The target is a GST N-terminal domain-containing protein from Lottia gigantea.

Target sequence: MPKYTYYYFNIRGRGELPRLIFAAAGVQYENKRLEFADWPKLKEEAPLGSLPILDIDGKKYPESIPISRYLAREFGLDGKNNIEKLQTDVIVEECIQIREDQFNAHFEKDETIKAEKQKKLTETTLPKILGFIEKALSENARGNGFVVGNQVGY

Starting binder, a 68-residue minibinder: MSKIFRKKFKNGFLLAALLTFVANFKKFINDPKSYKRALEILKQAAKESKGDDDDDEDIEEILEYIEE

In silico complex, binder last:
Amino acid sequence: MPKYTYYYFNIRGRGELPRLIFAAAGVQYENKRLEFADWPKLKEEAPLGSLPILDIDGKKYPESIPISRYLAREFGLDGKNNIEKLQTDVIVEECIQIREDQFNAHFEKDETIKAEKQKKLTETTLPKILGFIEKALSENARGNGFVVGNQVGY
Amino acid sequence: MSKIFRKKFKNGFLLAALLTFVANFKKFINDPKSYKRALEILKQAAKESKGDDDDDEDIEEILEYIEE
């Protein structure tokens, strides 16, 4: 089993998803929760000068979502077949888009532009993405076969 | 770490992503209608990930995580 060391700030943020995947798998790892004052030193060794970082047997890999996908695949948590893996990835990407849009609005310093971004998020982006996820989950339950189990026109 | 992930789920990646997504609503998106929709999505995904095992204890653990 590889030795895992995970680096992120002591907040949930972009760094929480890999932590939840480790927990779901029950896999041991070293969870390094950095204070902001500690980051400049580690940044010199960071592949892209950013967090999170996953160290696997001494080699450092960046980017929270690729890290998450790698761990989920390694631990058998990413869907039963290639189509389910694709469906999972699509939903994950849509969730990330909302997070990035919220992050962008949150740090916007112009109050008029910030209000415009928040309005787009609540009136356009959220209804579209939530509706997509709702439909995808409904179709997956029917495609799983048990709820629509006989496929005879339902 | 959250108790919710002590149990084996079929698609833990999806569930983990949705859990962080809904927790983000609680902290950063002030839209109660969208939060309610997102929470129901998470509950449905948890149910589908466990197969036919419907456990109300899982719903309580989800809510506890989000409230932290």

All structures and binding effects here are computed, and would need experiments to confirm them.

## Step 1: F13->Y

The F13->Y variant is predicted to bring no gain and no loss. Binder F13, in helix 1, sits among target I21, S68, R69, A72, D78, T88 and V92, and its backbone hydrogen-bonds to that of L77. Tyrosine keeps most of this, trading R69 for added contact with L77. Its hydroxyl finds no hydrogen bond, so the shared ring probably does the work. F13 stays.

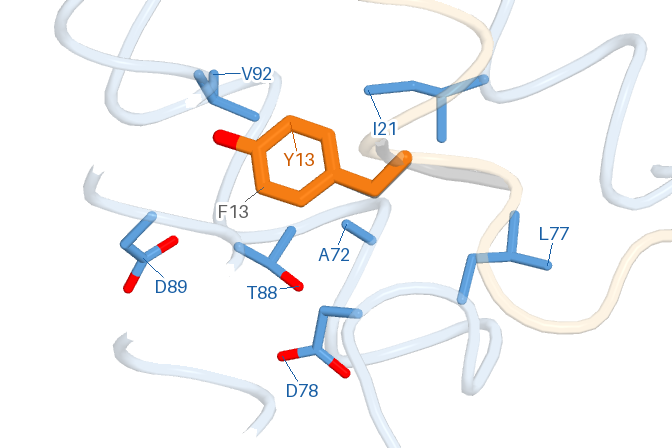
F13->Y near target I21, A72, L77 and V92, with the old side chain gray, the new one orange and target residues blue. In every panel, a dashed line is a polar contact in that particular model; some don't hold up in repeat predictions, and the text doesn't count them.

## Step 2: L14->M/A16->S

Were the binder to take on L14->M/A16->S, predicted binding would not change. In helix 1, methionine keeps leucine's contact with target I91 and also reaches L137, while serine rests against target L20 as alanine did. Binder A17 and L18 pick up contacts around target C95. These are conservative swaps, and the extra contacts bring no evident benefit. Neither is kept.

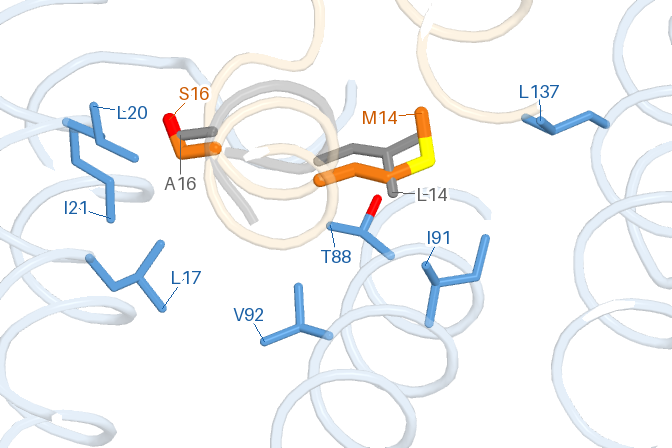
L14->M/A16->S beside target L20, I91 and L137.

## Step 3: S2->Y

In simulations of the complex, the S2->Y variant is predicted to bind more favorably than the working design. Serine, in the binder's N-terminal loop, makes no lasting contact with the target. Tyrosine lies against target E16, R19, L20 and A23 and hydrogen-bonds to E16. The likely reason for the gain is that this helical surface mixes charged and nonpolar groups, which suits a broad ring with a polar tip. Y2 joins the working design.

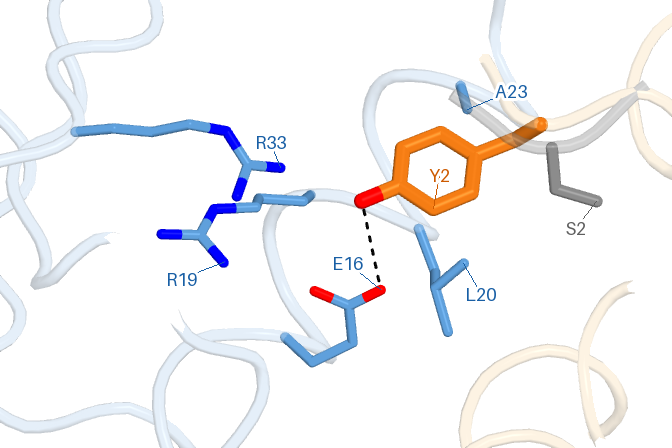
S2->Y with target E16, R19, L20, A23 and R33.

## Step 4: S34->L

The binder with S34->L is predicted to be comparable to the working design. From helix 2, serine only grazes target L126 and L130, whereas leucine settles against both and against T122. Binder F21 also reaches L126, but binder D31 loses T122. Leucine is a sensible match for this greasy patch, though the gains may be offset by that loss. S34 stays.

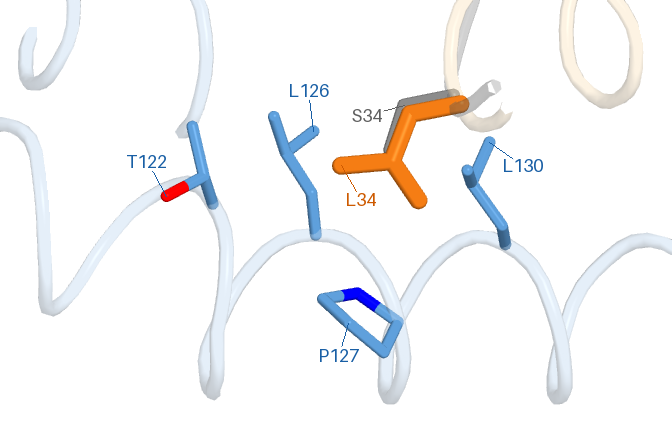
S34->L facing target T122, L126 and L130.

## Step 5: G12->V

G12->V makes no difference to computed binding. Glycine, at the start of helix 1, forms a backbone hydrogen bond with target L77. Valine preserves it and adds side-chain contact with target I21, A24 and L77. Meanwhile binder F13 loses I21 and binder F5 loses A23, so valine may just be taking space from its neighbors. The swap is set aside.

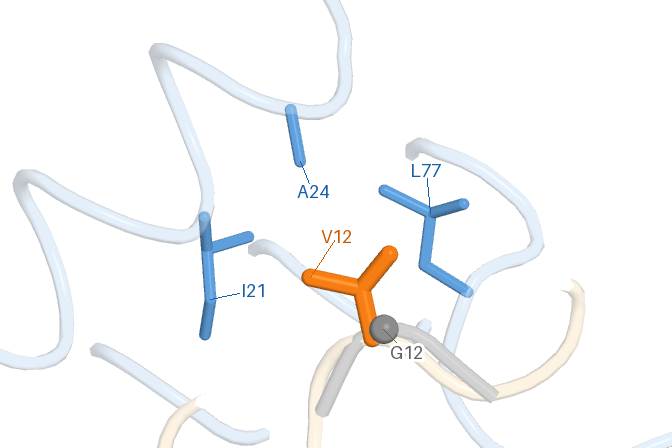
G12->V next to target I21, A24 and L77.

## Step 6: F13->Y/Q44->M

The F13->Y/Q44->M variant is expected to keep the affinity of the working design. Binder Y13 holds all of phenylalanine's contacts and adds packing with target L77. In helix 2, methionine leans on target L137 just as glutamine did. Binder R37 gains packing against target E134, while binder E48 loses its hydrogen bond to target N140. Little changes overall, and neither swap is kept.

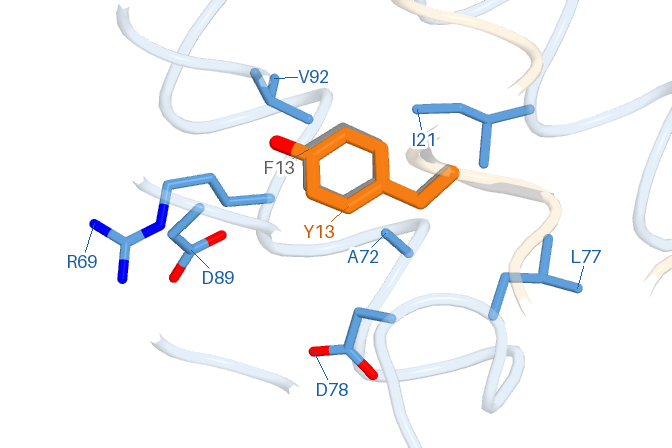
The F13->Y swap among target I21, R69, A72, L77 and V92.

## Step 7: F25->I/F28->Y

The F25->I/F28->Y variant is a keeper, predicted to bind the target better. Both positions are in the later part of helix 1. Isoleucine retains phenylalanine's contact with target L126, and tyrosine stays on target Q102 but gives up F103. Elsewhere, binder F21 gains L126 and binder E48 comes away from target L137.

The contacts don't clearly explain the gain. A smaller residue at 25 may let F21 settle against L126, but F21 also makes that contact in step 4 without benefit. Since the swaps arrive together, neither can take the credit alone. Both are carried forward alongside Y2.

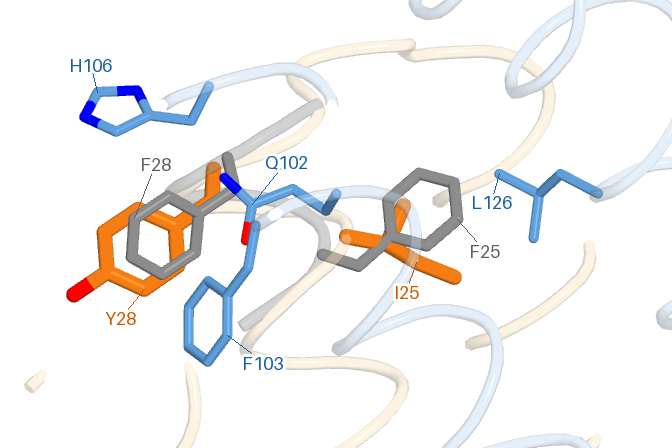
F25->I/F28->Y with target Q102, F103, H106 and L126.

## Step 8: F21->M/Q44->M

With F21->M/Q44->M, the modelled result would be no change in binding. Binder F21, midway along helix 1, meets target C95, I98, L126 and L130. Methionine covers much the same nonpolar patch, exchanging L126 for I133, and binder M44 stays on target L137. Smaller shifts go both ways: binder L18 gains I133, for example, while binder I41 loses L137. A flexible hydrophobic chain seems able to stand in for the ring, but the working design is unchanged.

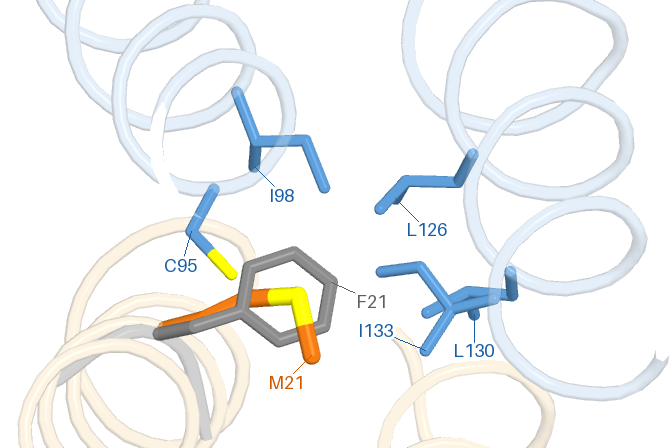
The F21->M swap against target C95, I98, L126, L130 and I133.

## Step 9: T20->D/P32->D

In the modelled complex, T20->D/P32->D is expected to bind as favorably as the working design. In helix 1, threonine touches target E16, while aspartate instead forms a salt bridge with target R99, which binder N24 now contacts too. Position 32, at the start of helix 2, has no persistent target contact with either residue. Pairing a charge also costs it some hydration, which may be why the bridge yields no net gain. Neither swap is retained.

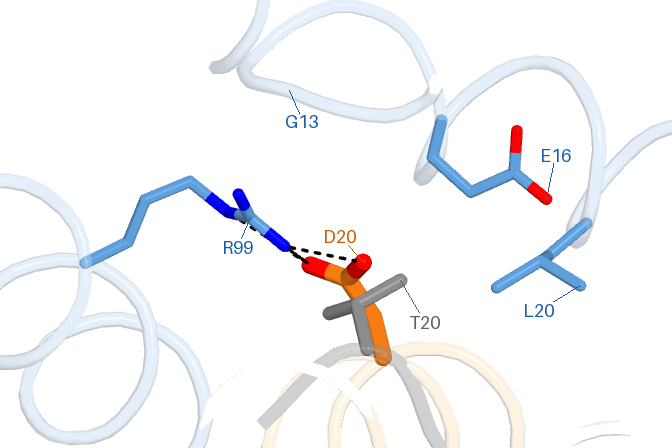
The T20->D swap near target E16, L20 and R99.

## Step 10: F13->Y

The binder with F13->Y, now alongside Y2, I25 and Y28, is again a predicted match for the working design. As in step 1, tyrosine keeps the backbone hydrogen bond and exchanges target R69 for packing with L77. The site appears to accept the hydroxyl without using it, so F13 remains.

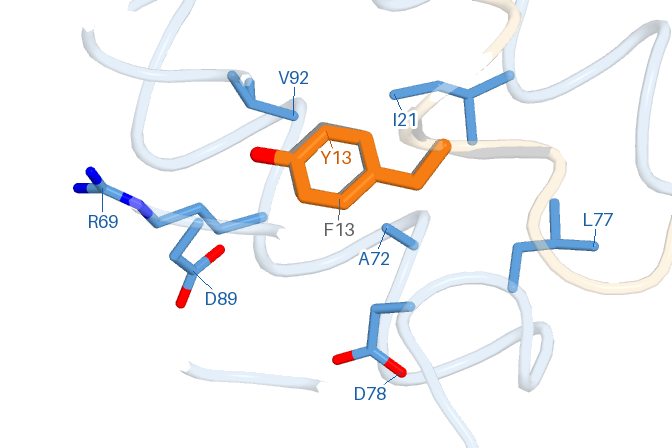
F13->Y surrounded by target I21, R69, A72, L77 and V92.

## Step 11: Q44->M

Q44->M alone leaves predicted binding no different. Either side chain touches only target L137, and with methionine present binder I41 loses its own contact there. A more hydrophobic residue looks attractive beside a leucine, but glutamine's methylene groups may already supply what this spot can use. Q44 stays.

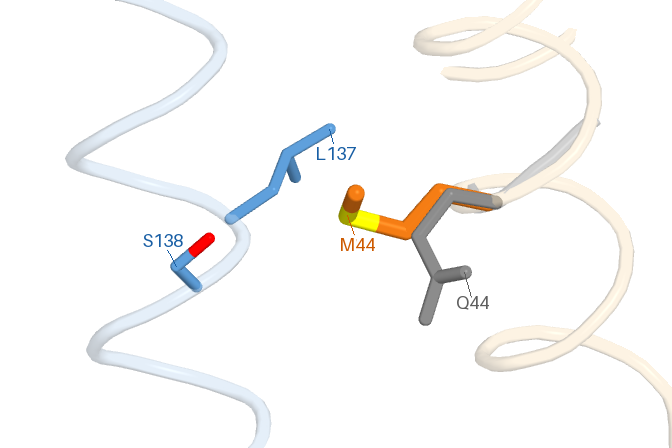
Q44->M beside target L137 and S138.

## Step 12: R37->Y

The R37->Y variant is expected to hold the working design's affinity. Arginine in helix 2 lies along target L130 and forms a salt bridge with E134. Tyrosine touches both and replaces the bridge with a hydrogen bond. Binder L18 and F21 gain target I133, while binder I41 loses I133 and L137. Both arginine and tyrosine offer a nonpolar stretch and a polar end, which may make them interchangeable here. R37 is retained.

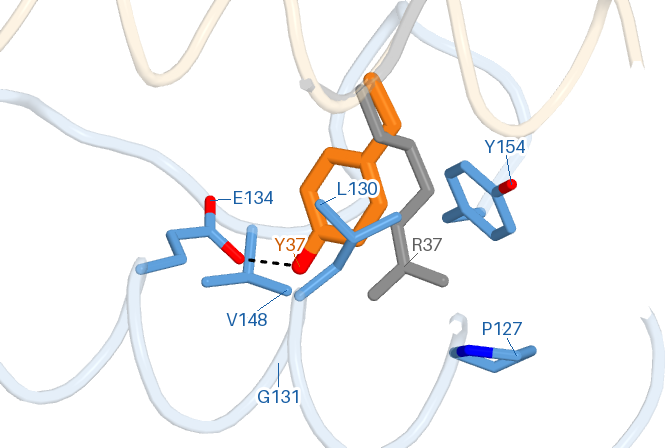
R37->Y near target L130, G131 and E134.

## Step 13: F13->Y/T20->D

For F13->Y/T20->D, the prediction is neither gain nor loss. Binder Y13 keeps phenylalanine's neighbors and adds packing with target L77, and binder D20 again leaves target E16 for R99. Binder Y2 also gains a hydrogen bond to target R33. The new polar links give no net advantage, and both swaps are left out.

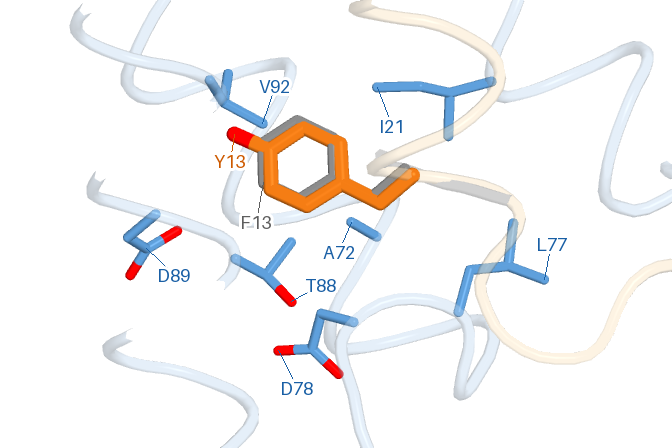
The F13->Y swap with target I21, A72, L77, D78 and V92.

## Step 14: G12->P/E48->Q

If the binder took on G12->P/E48->Q, computed binding would stay about the same. Proline touches target L77 but, having no amide hydrogen, loses glycine's backbone hydrogen bond. Binder F5 also loses target A23. In helix 2, glutamine keeps glutamate's hydrogen bond to target N140, adds one to the L137 backbone and touches A141. A loss at one site could be masking a gain at the other. Neither swap is kept.

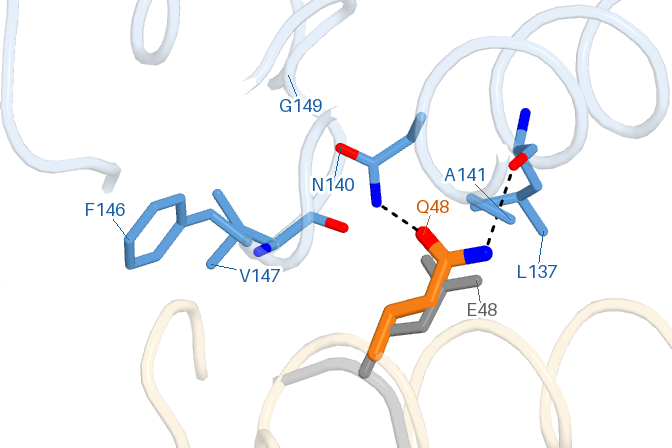
The E48->Q swap near target L137, N140 and A141.

## Step 15: F5->Y/K8->R

Simulated with the target, the F5->Y/K8->R variant is predicted to bind less favorably than the working design. Both swaps are in the N-terminal loop. Tyrosine keeps phenylalanine's contacts with target L20, A23 and A24. Lysine only brushes A24, while arginine hydrogen-bonds to the backbone of target F75.

The contacts alone don't account for the loss. Putting an unpaired hydroxyl on a nonpolar patch could be costly, as could pinning down a flexible arginine, but neither swap is tested alone. F5 and K8 stay.

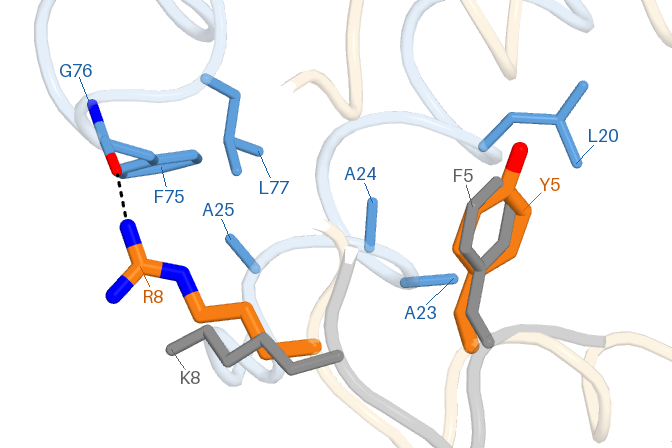
F5->Y/K8->R with target L20, A23, A24 and F75.

## Step 16: T20->D

The binder with T20->D alone is computed to be on a par with the working design. The salt bridge with target R99 returns, binder N24 reaches R99, and binder F13 gains packing with target L77. However, both position 20 and binder Y2 lose their packing against target E16. This looks like an even trade, and T20 stays.

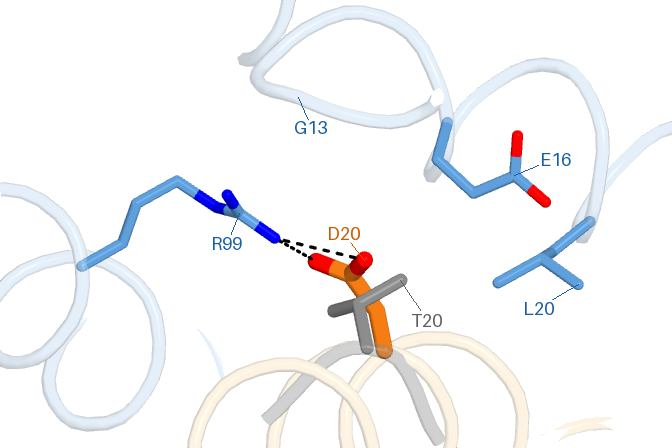
T20->D with target G13, E16, L20 and R99.

## Step 17: E48->N

E48->N makes predicted binding neither stronger nor weaker. Glutamate hydrogen-bonds to target N140, while the shorter, neutral asparagine bonds to the backbone of target L137 instead. One polar link replaces another, suggesting that the charge matters little here. E48 is kept.

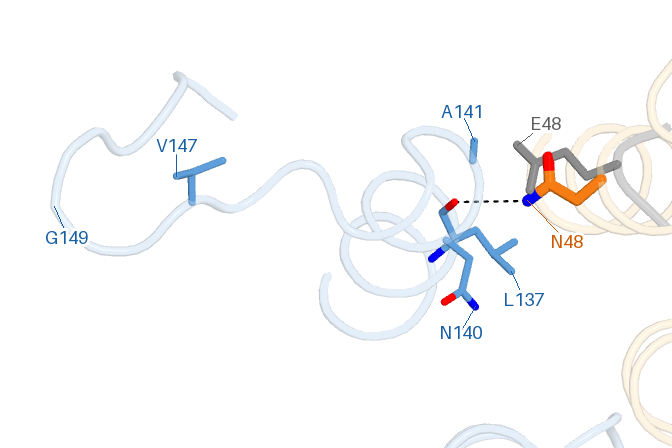
E48->N beside target L137, N140 and A141.

## What this target wants

The best design carries S2->Y/F25->I/F28->Y and is predicted to bind better than the starting binder, with a confidently modelled interface.

Final binder: MYKIFRKKFKNGFLLAALLTFVANIKKYINDPKSYKRALEILKQAAKESKGDDDDDEDIEEILEYIEE

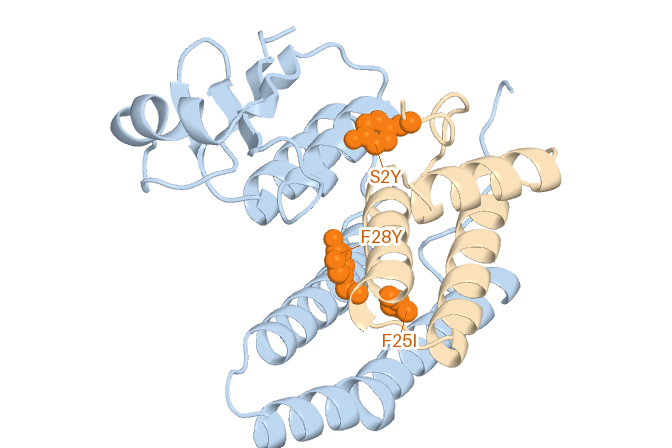
The whole final complex, with the target pale blue, the binder pale orange and the side chains that differ from the start as orange spheres.

The predictions favor a largely hydrophobic face on binder helix 1. Position 13 works with either aromatic ring tried, set among target I21, A72 and V92. Position 21 takes phenylalanine or methionine against target C95, I98 and L130, and the I25/Y28 pair is favored facing target L126 and Q102. Binder I41 extends the nonpolar surface to target I133 and L137, while binder Y65 and E68 engage target R12, though these positions are never varied.

The clearest single lesson is at binder position 2, where the models prefer a tyrosine that covers the surface around target R19 and L20 and hydrogen-bonds to E16. Position 37 accepts arginine or tyrosine, each bridging target L130 and E134, and position 48 tolerates each polar side chain tried.

The combination to avoid, on these predictions, is F5->Y/K8->R, so phenylalanine is the safer choice against target L20, A23 and A24. Nor do the models reward extra contacts for their own sake. More hydrophobic residues at binder positions 12, 34 and 44, or a salt bridge from position 20, leave predicted binding about where it was, often while a neighbor loses a contact.